# Tuning a nanobody against a PepSY domain protein

The target is a PepSY domain-containing protein from Chloroflexota, and the sequence used here may be a single domain of it. The site spans one face of a helix, a neighboring strand and nearby loops.

Target sequence: MSDEIKTAEKATVIAHSFIKKYRSFARPVKAIREDDAWLVDIDVGPLAAKIAKVKIDAKTGDILEYTIPA

Starting nanobody: EVQLVESGGGVVQPGGSLRLSCAASGSSISTLYMYWYRQAAGIERELIATIDPDGDTEYVDSVKGRFTISRDNSENTMYLQMNSLRAEDTGLYYCAANKFLDGYAFDYWGQGTLVTVSS

Computed backbone of the complex, before any changes:
């Protein structure tokens, strides 16, 4: 009965899909687990590297917080 | 181990066309983020076109309408069709790929293929 996000791959899919709502270019860079959350870095360039950061609740998959650079 | 090999570069007159190929091995291109970059002498390498695993494409403004990125999964090859070439398009063209594995992105680069647009 768990929807827990257990892998970096799954966390990245969630974050990438979320970021694509705001940016047409989105390339995953890093996904790490810290406590009950996944921290995902997405490069939203494309001209120069700009890193969006997405924090995902590992138990629910909910977006807890995010930053998208200007 | 992903390896990328470009081909198709050459000398062409302004207004001409070329098609670049990027043959991949070591991974299926259907799972990769893939890119074309170019580098003119004395200038930093410029990203010009992208294709993501979903098939979505993106281009910089200077090549929109003239260049088309595509791929053929059965040949494991990405292409760049370059039409209406200009002198400003002269440079070394690189393909690149990003493979995401175990929470980290790994970048792979080809050696480049030279495109010269001259009258």

All structures here are predicted, and every verdict on binding is computed from them rather than measured. Residues are numbered sequentially, without an antibody scheme. Each round makes substitutions in the template, the best design so far.

## Round 1: L32D

The binder's Leu32, in CDR1, has no stable contact with the target. Given L32D, the model expects essentially unaltered binding, so the template stays. Asp32 finds no partner either, which may explain the indifference, although the binder shifts position.

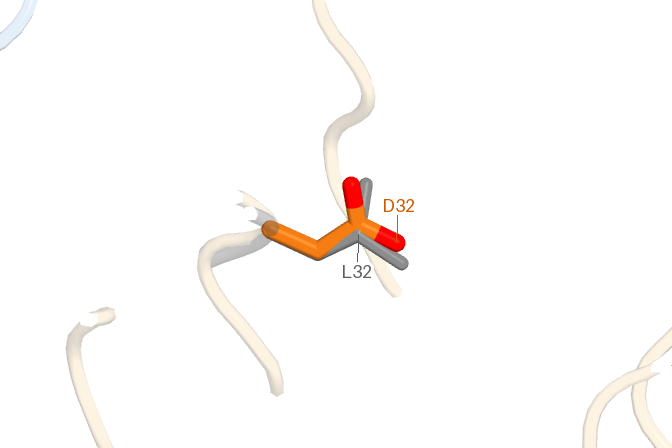
L32D, with the old binder laid onto the new pose: the old side chain is gray, the new one orange, and target residues, blue when present, are too distant to draw. Only one of the repeated predictions is pictured each time, with dashes for its possible hydrogen bonds; the text follows the consensus of the predictions, so the two can differ.

## Round 2: L101R

Leu101, in CDR3, has no steady partner on the target. If you make L101R, predicted binding goes up, and the variant becomes the template. Arg101 makes no lasting contact itself. Elsewhere, binder Tyr33 gains contacts with target Phe25 and Ala26, while binder Asp107 loses its salt bridge to target Arg27. The benefit seems indirect.

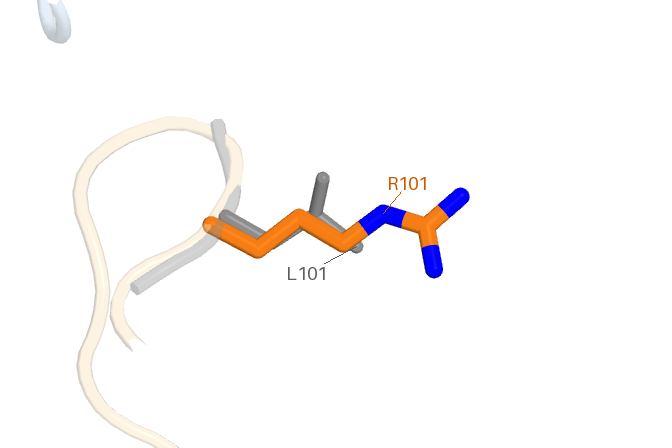
L101R, with no target residue near enough to draw.

## Round 3: F100I + Y104M

In CDR3, Phe100 rests against the target's Thr12, Pro28, Val29 and Lys30, and Tyr104 against that same lysine. Next to the template, this variant is predicted to bind worse. It has no reliable placement. Losing two broad aromatic surfaces may be the cause, but their effects cannot be separated here.

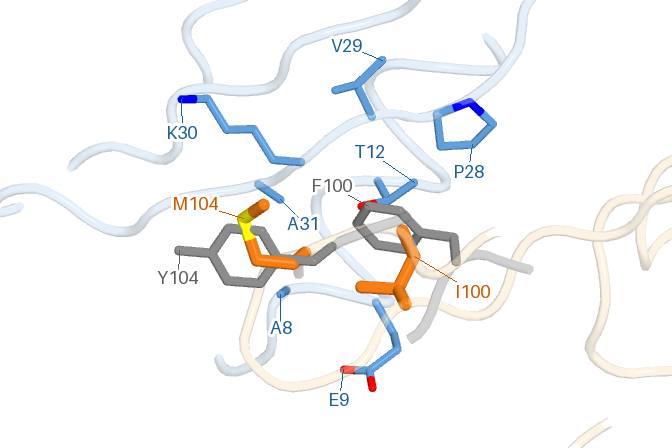
F100I + Y104M, near target Thr12, Pro28, Val29 and Lys30.

## Round 4: D52F

Asp52, in CDR2, forms a salt bridge with target Lys20 and touches target Phe25. Given D52F, the model expects greatly diminished binding. No convincing complex emerges. In these surroundings, the ring apparently cannot make up for the lost charge pair.

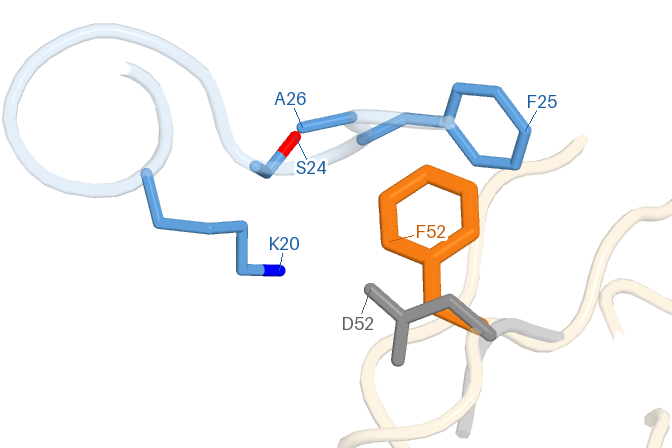
D52F laid onto the earlier pose, beside target Lys20, Ser24, Phe25 and Ala26.

## Round 5: Y33N + G103K

CDR1's Tyr33 hydrogen-bonds to target His16 and lies along target Phe25 through Pro28. CDR3's Gly103 shares a backbone hydrogen bond with target Ala31. If you make both substitutions, predicted binding drops sharply. The model cannot place the binder with confidence. Asparagine may be too small to replace the ring, and lysine may crowd the backbone pairing.

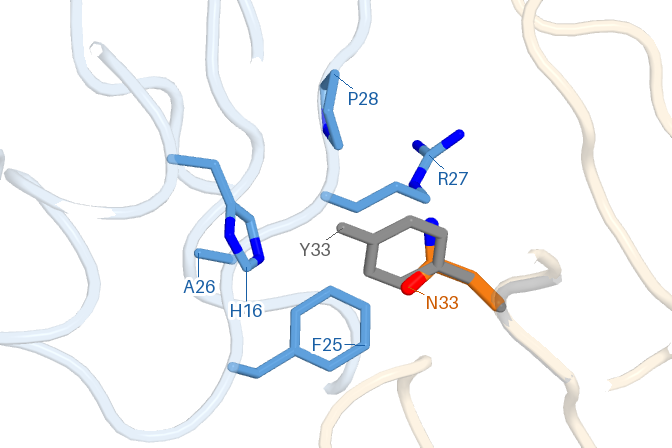
Y33N laid onto the earlier pose, with target His16 and Phe25 through Pro28.

## Round 6: N98D + G103M

In CDR3, Asn98 touches and hydrogen-bonds to target Arg27, while Gly103 pairs with target Ala31. Compared with the template, the variant binds worse in the model. Its placement is uncertain. An acid near arginine looks attractive, but any gain could be masked by the added bulk at position 103.

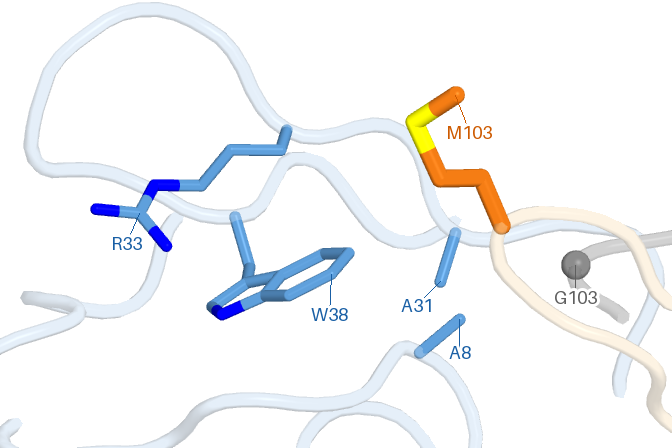
G103M, near target Ala8, Ala31, Arg33 and Trp38.

## Round 7: F106V

Phe106 sits in CDR3 without consistently touching the target. Given F106V, the expected binding is diminished. No dependable pose results, and the contacts do not explain why. Perhaps the ring supports the loop's shape.

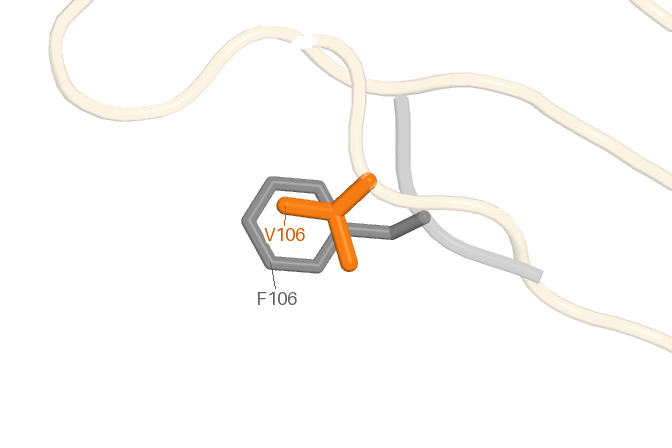
F106V, with no target residue within drawing range.

## Round 8: Y59I + F100L

CDR2's Tyr59 only grazes target Leu47, while binder Phe100 covers target Thr12 and Pro28 through Lys30. If you make this pair, modelled binding goes down. The binder shifts, Ile59 has no stable partner, and Leu100 touches only target Ala8 and Thr12. Leucine may be too small to span helix and strand, though Y59I could contribute.

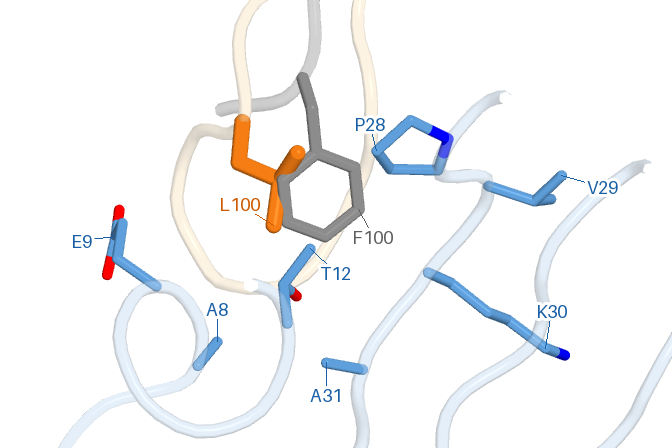
F100L, among target Ala8, Glu9, Thr12 and Pro28 through Ala31.

## Round 9: N98V

The binder's Asn98 offers a hydrogen bond and some packing to target Arg27. Next to the template, N98V is predicted to bind far worse. No trustworthy complex appears. Valine's branched, nonpolar side chain cannot hydrogen-bond, which probably suits this polar spot poorly.

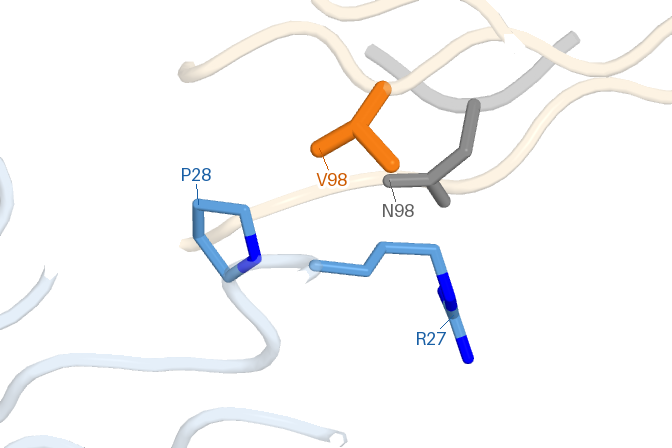
N98V, beside target Arg27 and Pro28.

## Round 10: D52K

This substitution reverses the charge of binder Asp52, a salt-bridge partner of target Lys20. Given D52K, the model expects much weaker binding. The binder's position is unresolved, plausibly because an attraction has become a repulsion between lysines.

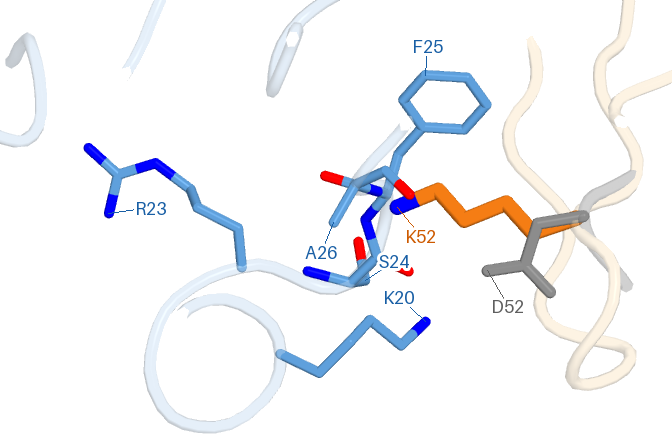
D52K laid onto the earlier pose, near target Lys20, Arg23 and Phe25.

## Round 11: E58S

Glu58, in CDR2, hydrogen-bonds to target Ser24. If you make E58S, predicted binding falls. Ser58 bonds to that serine's backbone, and the binder moves, costing its Tyr33 the hydrogen bonds to target His16 and Ala26. New packing elsewhere apparently does not compensate.

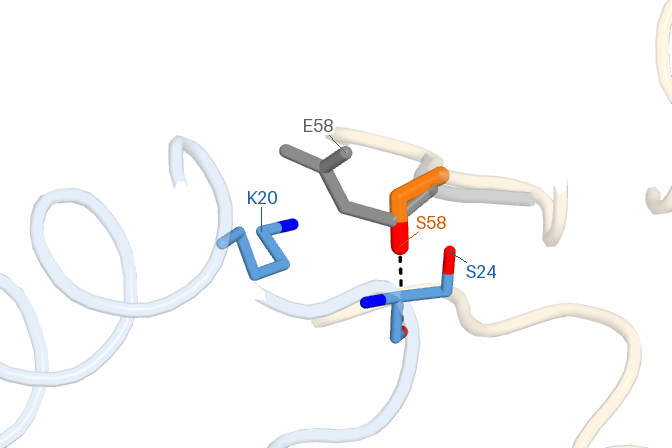
E58S, with the old binder laid onto the new pose, near target Lys20 and Ser24.

## Round 12: F100I

Binder Phe100 bridges the target's helix at Thr12 and its strand at Pro28 through Lys30. Against the template, F100I alone is computed to bind worse. The model finds no firm placement even with binder Tyr104 intact, suggesting that isoleucine cannot stand in for the flat ring.

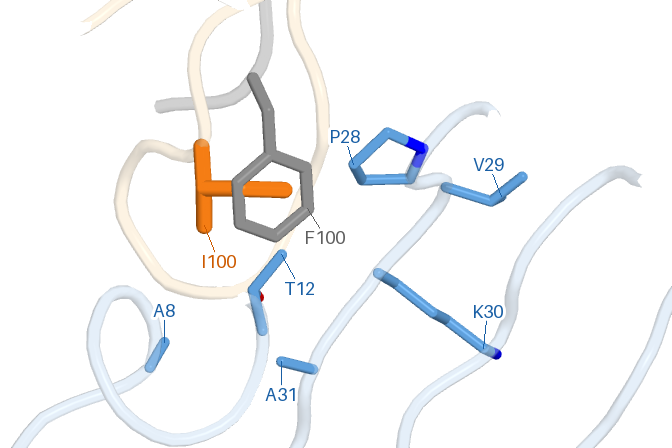
F100I, with target Ala8, Thr12 and Pro28 through Ala31.

## Round 13: D52F + E58S

In CDR2, Asp52 contacts target Lys20 and Phe25, and Glu58 bonds to target Ser24. Given both substitutions, the model expects greatly improved binding, and this becomes the template.

Phe52 now lies against target His16, while Ser58 just brushes target Ser24. Binder Tyr33 trades target Phe25 and Ala26 for packing against Thr12 and His16, and binder Tyr35 bonds to the backbone of target Ala26. Each substitution was unfavorable alone, so the gain belongs to the pair. Possibly the shorter serine lets the binder settle where the new ring can reach the histidine.

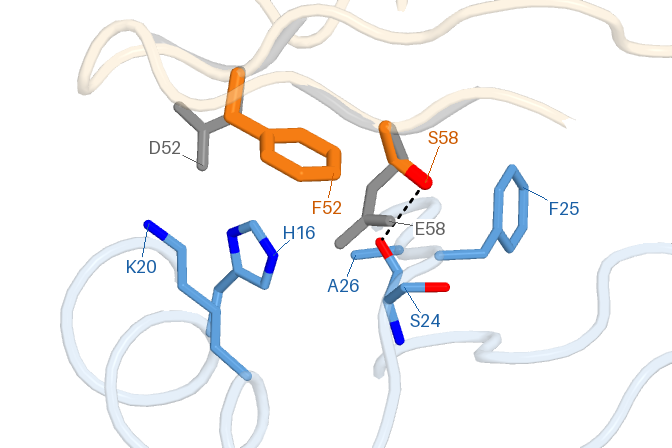
D52F + E58S, with the old binder laid onto the new pose, near target His16, Lys20, Ser24 and Phe25.

## Round 14: F100I

In the new template, Phe100 touches target Ala8, Glu9, Thr12, Pro28, Lys30 and Ala31. If you make F100I here, predicted binding falls steeply. The complex becomes uncertain, probably because the smaller side chain cannot cover such a wide patch.

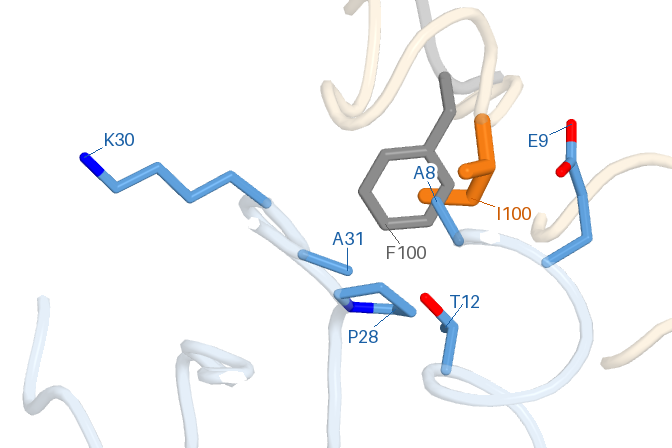
F100I, among target Ala8, Glu9, Thr12, Pro28, Lys30 and Ala31.

## Round 15: G103E

Binder Gly103 meets target Ala31 backbone to backbone. Next to the template, G103E is predicted to bind far worse. No reliable arrangement is found. Glycine's small size and flexibility likely permit the close approach, consistent with the earlier pairs containing lysine or methionine here.

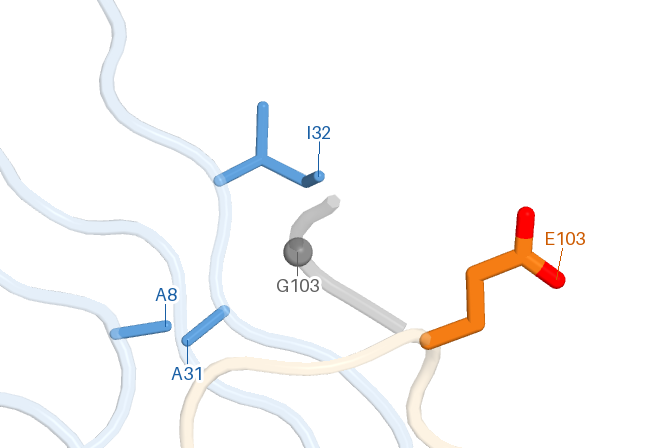
G103E laid onto the earlier pose, beside target Ala8, Ala31 and Ile32.

## Round 16: D102G

Asp102, in CDR3, has no persistent target contact. Given D102G, the model expects improved binding, and the substitution joins the template. Gly102 merely skims target Ala8, so contacts explain little. Glycine may ease the loop's turn, or removing the charge may help.

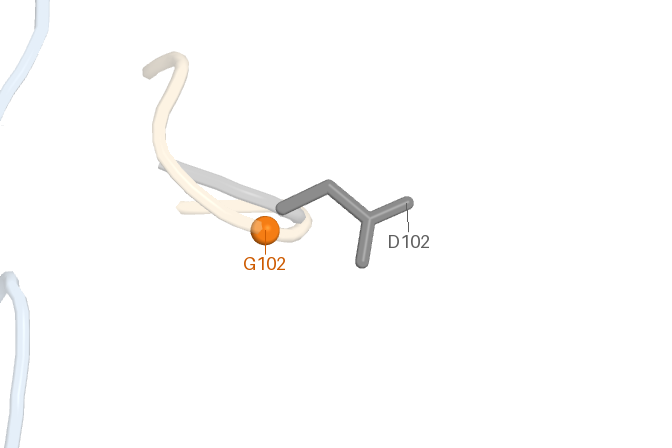
D102G, with no target residue close enough to show.

## Round 17: Y35L + D107E

CDR1's Tyr35 leans on target Phe25 and Arg27 and bonds to the backbone of target Ala26. CDR3's Asp107 forms a salt bridge with the same arginine. If you make both substitutions, predicted binding goes far down.

Leu35 loses steady contact, and Glu107 scarcely reaches target Arg27. The binder shifts, parting its Tyr33 from target His16 and its Asp54 from target Lys20. Keeping hydrophobicity and charge seems insufficient when shape and reach change, though either substitution could be responsible.

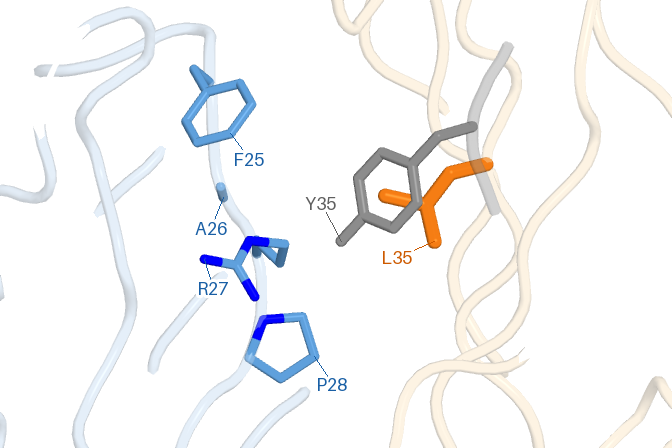
Y35L, beside target Phe25, Ala26, Arg27 and Pro28.

## The resulting design

The best design carries D52F + E58S + L101R + D102G. It is predicted to bind far better than the starting nanobody, with a confidently modelled interface.

Final sequence: EVQLVESGGGVVQPGGSLRLSCAASGSSISTLYMYWYRQAAGIERELIATIFPDGDTSYVDSVKGRFTISRDNSENTMYLQMNSLRAEDTGLYYCAANKFRGGYAFDYWGQGTLVTVSS

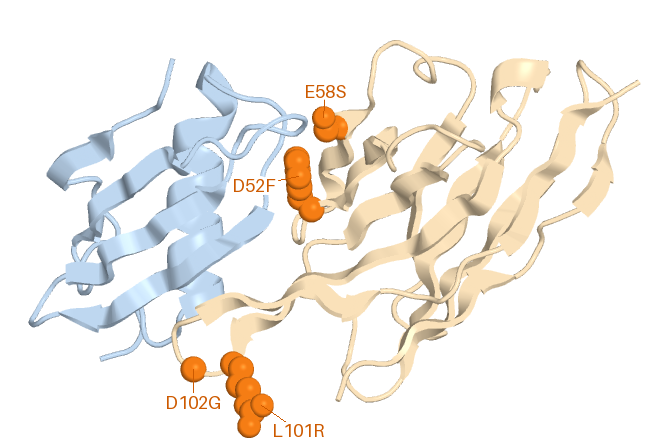
The final complex, with the target pale blue, the binder pale orange and side chains that differ from the start as orange spheres.

## What this target wants

Along the target's strand, the predictions favor backbone pairing, from binder Gly103 and Ala105 to target Ala31 and Val29. They also favor phenylalanine at binder position 100 to span strand and helix, polar asparagine at 98, and Arg101, Gly102 and Phe106 in the loop despite little direct contact.

Around target His16, they favor the binder's aromatic Tyr33 and Phe52, the latter only alongside Ser58. Binder acids meet the target's positive charges: Asp54 and Asp56 at Lys20, and Asp107 at Arg27, where binder Tyr35 also packs.

The predictions argue against aliphatic replacements for binder Phe100, bulky residues at 103, valine at 98 or 106, lysine at 52, and making D52F or E58S without the other.